# Side-chain swaps in a minibinder for an Abyssibacter DUF4402 protein

The target is a DUF4402 domain-containing protein from Abyssibacter.

Target sequence: MSVLGLSATGAFAASQGNPGDTSSGSTTVTASVPPLIRIFNLADINLGTYNPSDNDNSNEGLSGSTDVCVLMNNSTTYNVIVSSNTAAFQLDSATASDSIAFTAEFNGSPLTYNTALAGNTPDSASSLAVSNCDSGDADELVITIDETVLEDALAANDYTATLTLLVAED

Starting binder sequence: SMLNKPFALGVALVRPPGEDPKEVVVMDDALTEHTRQLLKEHGFKPESIEKALKELAPNVKAAAEAAAKQ

Predicted complex (target, then binder):
């Protein structure tokens, strides 16, 4: 039977050294690092003012973006869910009692309101301690309002939405 | 279990330029409740939800206060 003092002893318990010219003992040290995810570098997204009189024959709406950094300490992908304090991807104006729809993209992939977009690669998979979101490697959330939506919008200067971004390990 | 997967929250305000309000992004009660419901719908544990909301609120205020200063 038993593995006489050789194989399993060190795996489950400390082993003690014997007296001699040399003496060897062992111990097992364990620690645990849970998987974690971090998002930062979000900024306000400014869309600009719609001015139809300066159009140059192209259908250009309004667009704005913020860089986003997502860090993980686990070599895997994450999903992102974008939602808002509005009923859909739309900006609401209290003064006009009206809403204007927008579309959203994350790293060039279209988002659907309150729906996960999976398979995103974090900006780092080995450290949560990065304090800078280098612009060349940052993820980007882009908000776009098509010109046809703007053409039908009631005048107001308070169209707004607050977005909530949820990132979670896949 | 899915309920133990790590997650994080961020908030961003969408507004037109030419308006430079002193208003800052704040986790008011309505946004907080909306976010709580979002996390519940996606299966996260109540303890994890409340921790994330608590951690998010100070970060949002700090960023808003920094942005409000010149």
């Amino acid at each position: 039977m038993s593995v006489l003092g050789l194989s399993a002893t060190g795996a489950f318990a400390a082993s003690q050294g014997n007296p001699g010219d040399t003496s060897s003992g062992s111990t097992t040290v364990t620690a645990s690092v849970p998987p974690l995810i971090r998002i930062f570098n979000l900024a306000d997204i400014n869309l600009g003012t719609y001015n139809p009189s300066d159009n140059d024959n192209s259908n250009e709406g309004l667009s704005g973006s913020t860089d986003v950094c997502v860090l993980m300490n686990n070599s895997t992908t994450y999903n992102v869910i974008v939602s808002s304090n509005t009923a859909a991807f739309q900006l609401d104006s209290a003064t006009a009692s009206d809403s204007i729809a927008f579309t959203a993209e994350f790293n060039g992939s279209p988002l659907t309101y309150n729906t996960a977009l999976a398979g995103n690669t974090p900006d780092s998979a080995s450290s949560l301690a990065v304090s800078n979101c280098d612009s060349g490697d940052a993820d980007e959330l882009v908000i776009t309002i098509d010109e046809t939506v703007l053409e039908d919008a009631l005048a107001a200067n308070d169209y707004t939405a607050t977005l909530t971004l949820l990132v979670a390990e896949d | 279990s899915m309920l133990n997967k790590p997650f994080a929250l961020g908030v961003a305000l969408v507004r037109p330029p030419g308006e430079d309000p002193k208003e800052v992004v704040v986790m008011d009660d309505a946004l907080t409740e909306h976010t709580r419901q979002l996390l519940k719908e996606h299966g996260f544990k109540p303890e994890s939800i409340e921790k994330a909301l608590k951690e998010l609120a100070p970060n949002v205020k700090a960023a808003a206060e920094a942005a409000a200063k010149q």

All structures and binding effects described here are predicted by computation, not measured in a laboratory.

## 1. V25I

The predicted outcome of V25I is an essentially unchanged complex. In a binder loop, V25 only grazes target D44 and T162, and the slightly larger isoleucine finds no lasting partner. Elsewhere, binder K5 gains a hydrogen bond to the backbone of target D170, without evident benefit. The starting design remains the reference.

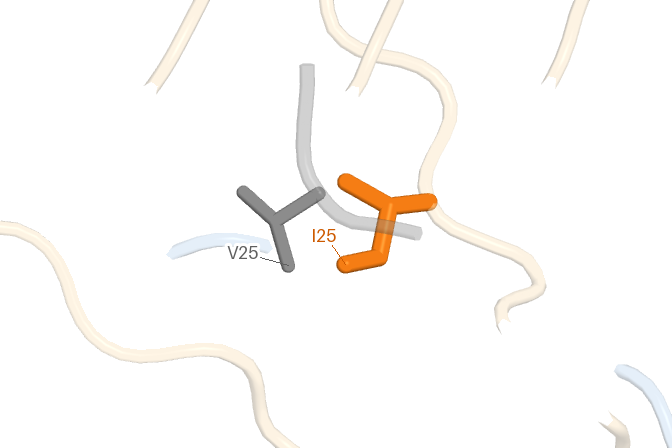
V25I, with the old binder overlaid on the new pose, the old side chain gray and the new one orange; target residues, blue in close-ups, are too distant to be drawn here. Here and below, any dashes link polar atoms that lie close in one sampled model; the text follows the consensus of the predictions, so the two can differ.

## 2. V11P

Put simply, V11P is predicted to make the binder stick much less tightly. V11 lies in the binder strand that pairs with the target's backbone, and it only brushes target L42, T162 and L163. The variant cannot be placed reliably on the target. Proline lacks an amide hydrogen and restricts the backbone, so it probably distorts the strand.

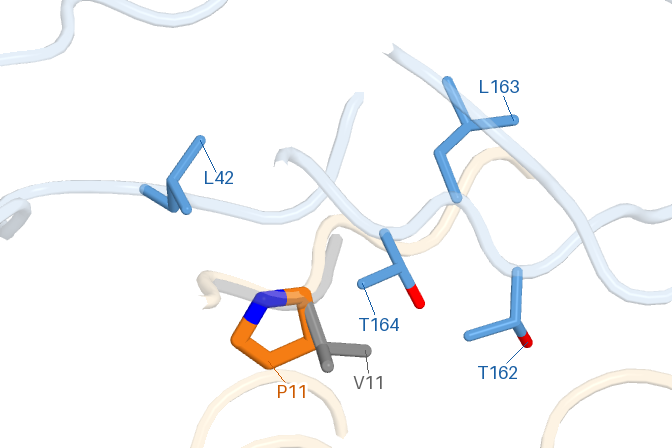
V11P with target L42, T162, L163 and T164.

## 3. V11A

Predicted affinity following V11A turns out lower. Alanine makes marginal contacts much as valine does, now with target L42, L163 and T164, so the contacts explain little. Valine favors an extended backbone more than alanine or proline does, which may account for both results at this position. V11 stays.

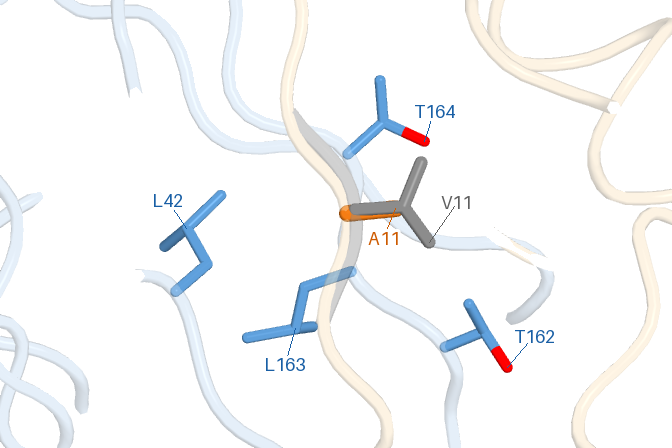
V11A with target L42, T162, L163 and T164.

## 4. A12I/P16A

The binder is changed by A12I/P16A, and what follows is a predicted enhancement of binding. Both swaps lie in the binder strand. A12 offers only a backbone hydrogen bond to target L163. Isoleucine keeps it and also settles against target L42, D44, I45 and L165, a largely hydrophobic group.

P16 lightly touches target N157 and Y159, whereas alanine, which has an amide hydrogen, forms a backbone hydrogen bond with Y159. Added burial and longer strand pairing are both plausible causes, and this variant cannot separate them. It becomes the reference.

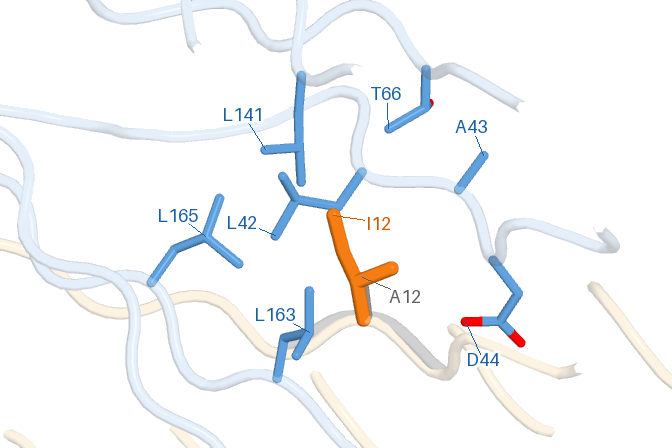
A12I with target L42, A43, D44, T66, L141, L163 and L165.

## 5. A8L/I12D

The A8L/I12D variant shows far poorer predicted binding, with no dependable placement on the target. In the reference, binder A8 fits against target I37, R38 and I39 while pairing with the backbone of V167. Leucine may crowd that space, and aspartate at binder position 12 would bring a charge among the target's leucines and isoleucine. Either swap could be responsible, and neither is kept.

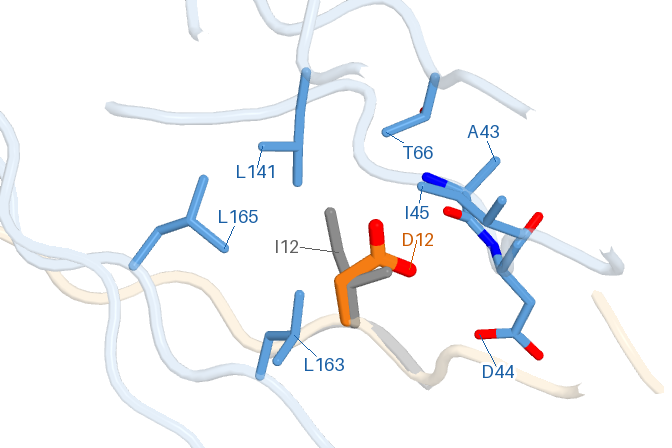
I12D with target A43, D44, I45, T66, L141, L163 and L165.

## 6. L38V/L39R

Our model suggests that L38V/L39R severely hinders recognition of the target. Both leucines belong to the binder's first helix: L38 rests on target S83, T164 and L166, and L39 also meets L166. The variant's position on the target is uncertain. Valine is shorter and less suited to a helix, and arginine adds charge to a nonpolar contact, so the pair probably disrupts the cover over L166. Both leucines stay.

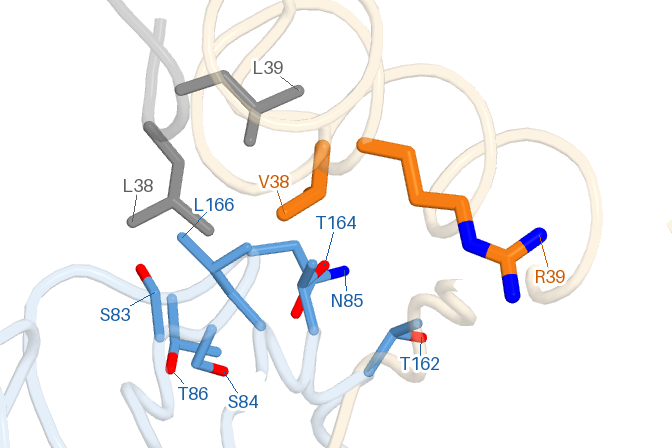
L38V/L39R, overlaid on the earlier design's pose, with target S83, S84, N85, T86, T162, T164 and L166.

## 7. P17G

The computed outcome of P17G is a more stable complex. In the loop just past the binder strand, P17 leans on target N46 and G48, and its backbone hydrogen-bonds to T49. Glycine exchanges these contacts for a backbone-to-backbone hydrogen bond with target G48. Its flexibility and free amide hydrogen probably let the chain follow the target's loop more closely. This variant becomes the reference.

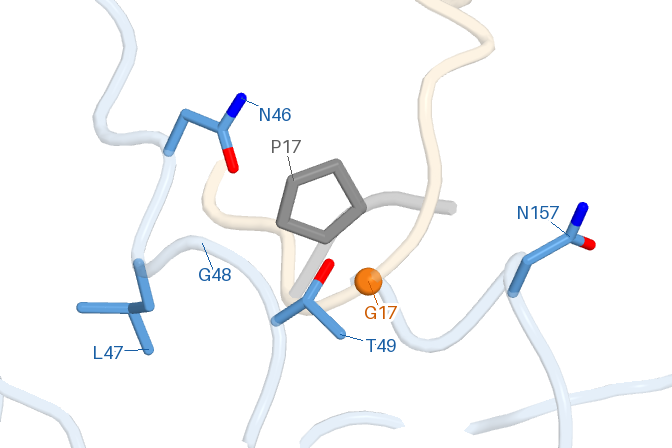
P17G with target N46, L47, G48, T49 and N157.

## 8. T35I

In plain terms, T35I is expected to make the binder stick more tightly. At this position in the binder's first helix, threonine and isoleucine alike make only slight contact with target T164, so local contacts do not explain the gain. Binder I12 does add a contact with target A43, and isoleucine at 35 might support the binder's own fold better. The swap joins the reference.

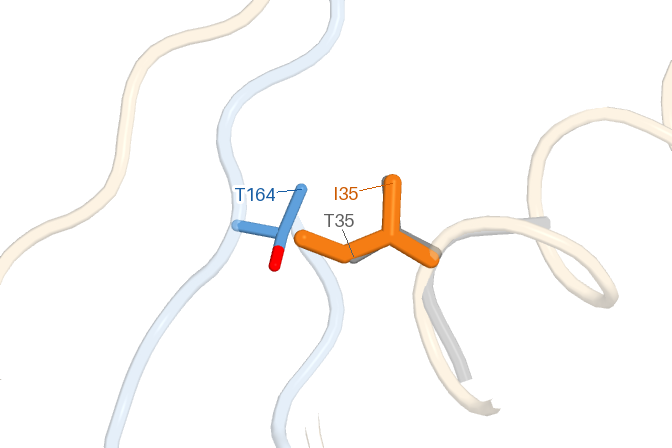
T35I with target T164.

## 9. P6S/E23D

Computed affinity following P6S/E23D turns out about the same. Binder P6, in the loop before the strand, lies against target P35, L36 and E169. Serine retains the L36 contact and the backbone pairing with E169, trading the other packing for an additional hydrogen bond to E169. In another binder loop, E23 skims target T160, and aspartate skims D44 and T160. The gains and losses may cancel, and the reference stands.

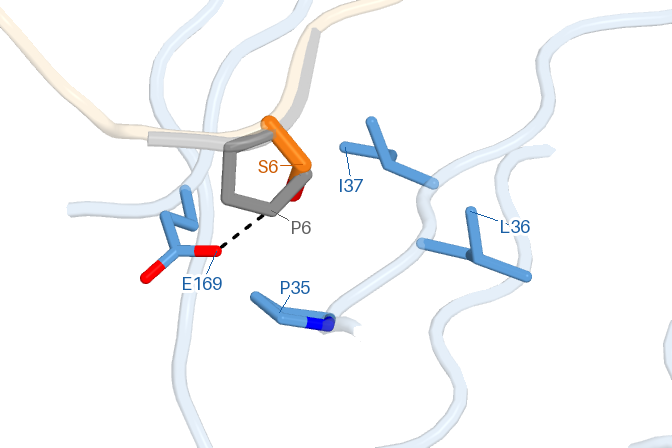
P6S with target P35, L36, I37 and E169.

## 10. P6N

The swap P6N is introduced alone, with no net effect predicted for binding. Asparagine preserves the backbone pairing with target E169 and adds hydrogen bonds to E169 and the backbone of P35. It gives up target L36, while binder I12 loses its contact with target A43. The new bonds may merely replace bonds to water. Proline is retained.

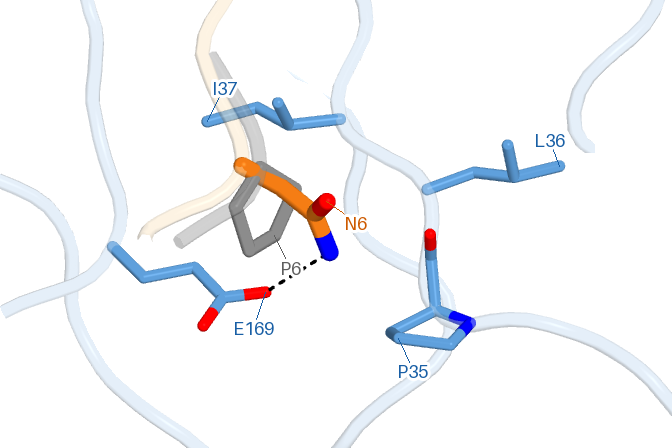
P6N with target P35, L36, I37 and E169.

## 11. I12A

The I12A variant shows much poorer computed binding. Binder I12 nestles among target L42, A43, I45, L163 and L165. Alanine instead meets I39 and L42, and the strand slides along the target: position 12 pairs with target L165 in place of L163, and binder G10 pairs with target V167.

This single swap shows that isoleucine matters in the reference, probably by anchoring the strand. The starting design holds the original alignment with A12, however, so the slippage seems to depend on the surrounding sequence. I12 stays.

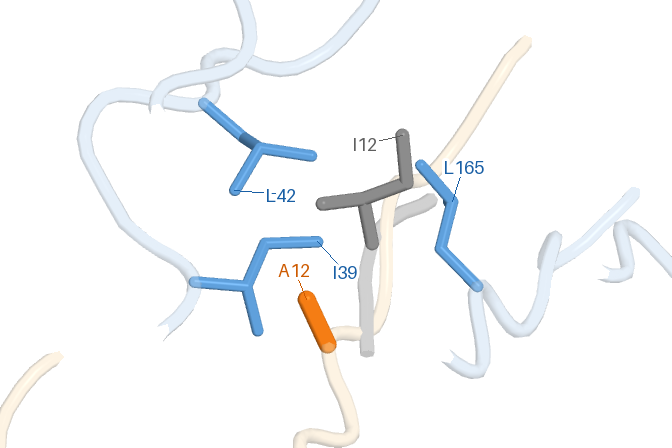
I12A, with the old binder overlaid on the new pose, and target I39, L42 and L165.

## 12. G10A/I12A

Modelling suggests that G10A/I12A greatly hinders recognition, and no trustworthy arrangement of the complex emerges. In the reference, binder G10 pairs with the backbone of target L165. A methyl group might crowd this spot, but I12A is already very damaging alone, so the cost of G10A is unknown. The reference is unchanged.

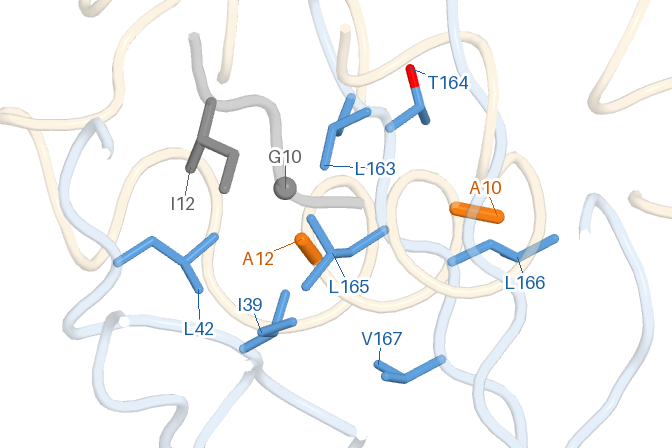
G10A/I12A, overlaid on the earlier design's pose, with target I39, L42, L163, T164, L165, L166 and V167.

## 13. V25Q

The predicted outcome of V25Q is a less stable complex. Binder V25 now rests against target T162, and glutamine keeps that contact, although binder I12 loses target A43. The contacts give only a partial explanation. A flexible, polar side chain may support this loop less well than a branched, nonpolar one. Valine stays.

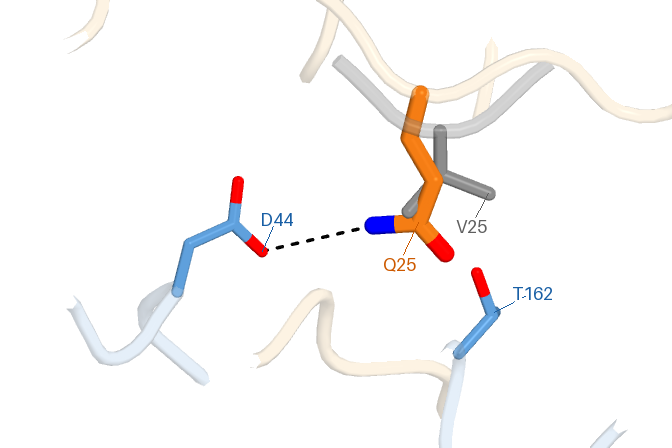
V25Q with target D44 and T162.

## 14. F7K/L13I

Put simply, F7K/L13I is predicted to make the binder hold on far less tightly. Near the start of the binder strand, F7 lies across target L166 and A168, whereas lysine only grazes these and their neighbors I37 and V167. Further along, isoleucine reproduces L13's contact with target D44 and its backbone hydrogen bonds to D44 and I45. Loss of the aromatic ring is thus the likelier cause, though the swaps are not separated. Neither is kept.

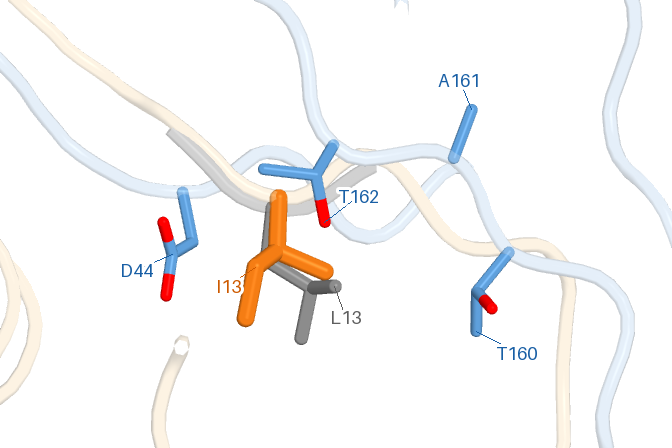
L13I with target D44, T160, A161 and T162.

## 15. F7L/L9A

Modelled affinity following F7L/L9A turns out lower. Binder F7 and L9 both press on target L166, and their smaller replacements make only glancing contacts along the target's strand. Binder F44 also moves from target L166 to A168. In the helix, binder H34 loses its hydrogen bond to target S83, while binder H42 gains contacts with target N114. Together the swaps appear to thin the hydrophobic cluster around L166, and both are dropped.

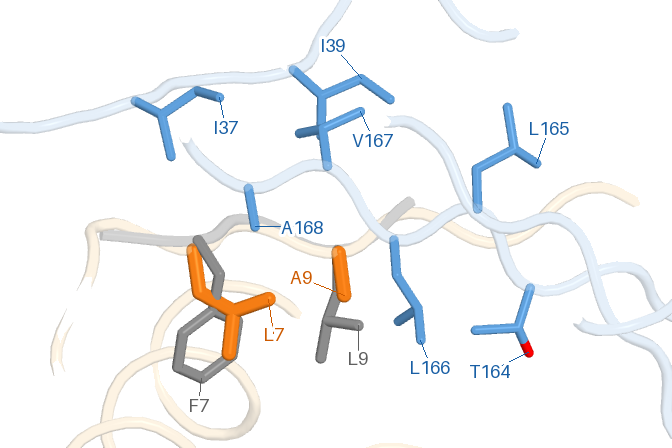
F7L/L9A with target I37, I39, T164, L165, L166, V167 and A168.

## 16. L9W

The binder is changed by L9W, and what follows is a large predicted impairment of binding. Tryptophan still contacts target L166, as leucine does, and binder V11 even gains a contact with target T164. The contacts do not account for the loss. The bulky ring may fit poorly among the binder side chains that share L166. Leucine stays.

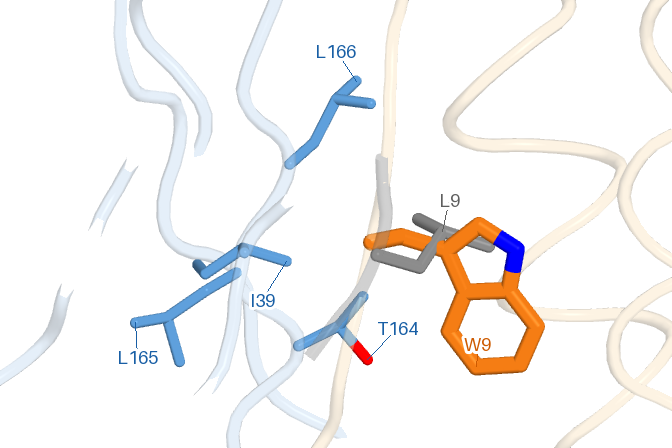
L9W with target I39, T164, L165 and L166.

## 17. V25R

The V25R variant shows poorer predicted binding. Arginine abandons valine's contact with target T162 and forms a salt bridge with target D44. An exposed ion pair often yields little, since both charges must shed water. With isoleucine tolerated and glutamine also unfavorable, this binder loop seems to prefer a branched, nonpolar residue. The swap is not kept.

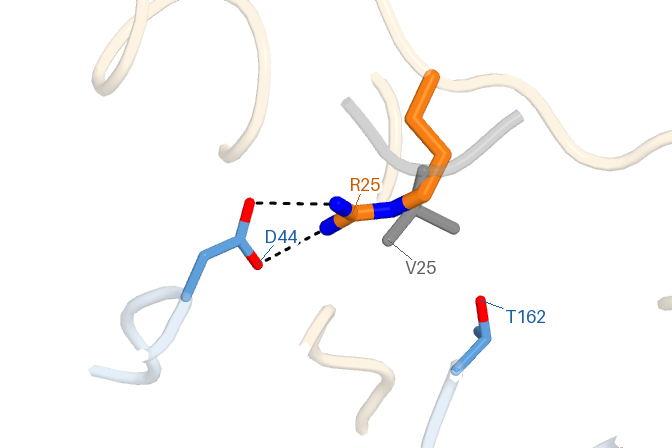
V25R with target D44 and T162.

## The resulting design

The best design is the one reached in variant 8, carrying A12I/P16A/P17G/T35I. Its predicted binding is far better than that of the start, and its interface is modelled with confidence.

Final binder sequence: SMLNKPFALGVILVRAGGEDPKEVVVMDDALTEHIRQLLKEHGFKPESIEKALKELAPNVKAAAEAAAKQ

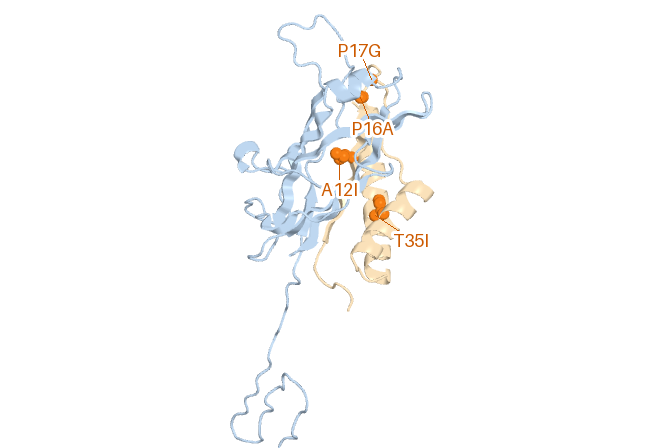
The whole final complex, with the target pale blue, the binder pale orange and the side chains that differ from the start as orange spheres.

## What this target wants from a binder

The predictions favor an extended binder strand that pairs with the target's backbone on both sides. Binder positions 6, 8, 10, 12 and 16, together with 14, follow the target from E169 to Y159, while 13, 15 and 17 follow I45 to G48. Valine suits position 11, and the favored design has alanine at 16 and glycine at 17 in place of proline.

They also favor well-fitted hydrophobic side chains in two regions. Binder I12 anchors among target L42, I45, L163 and L165, beside V14, which reaches target L47, L91 and I143. Binder F7, L9, L38, L39 and F44 enclose target L166. Isoleucine is preferred to threonine at binder position 35, for reasons that remain unclear. Binder H34, E41 and H42 add hydrogen bonds to target S83, S84 and N114, although their importance is untested.

Binder position 6 tolerates small polar residues without predicted gain. The changes to avoid are proline or alanine at 11, alanine at 12, tryptophan at 9, and long polar side chains at 25. Paired swaps also argue, less directly, against shrinking the residues around target L166 or placing charge in either hydrophobic region.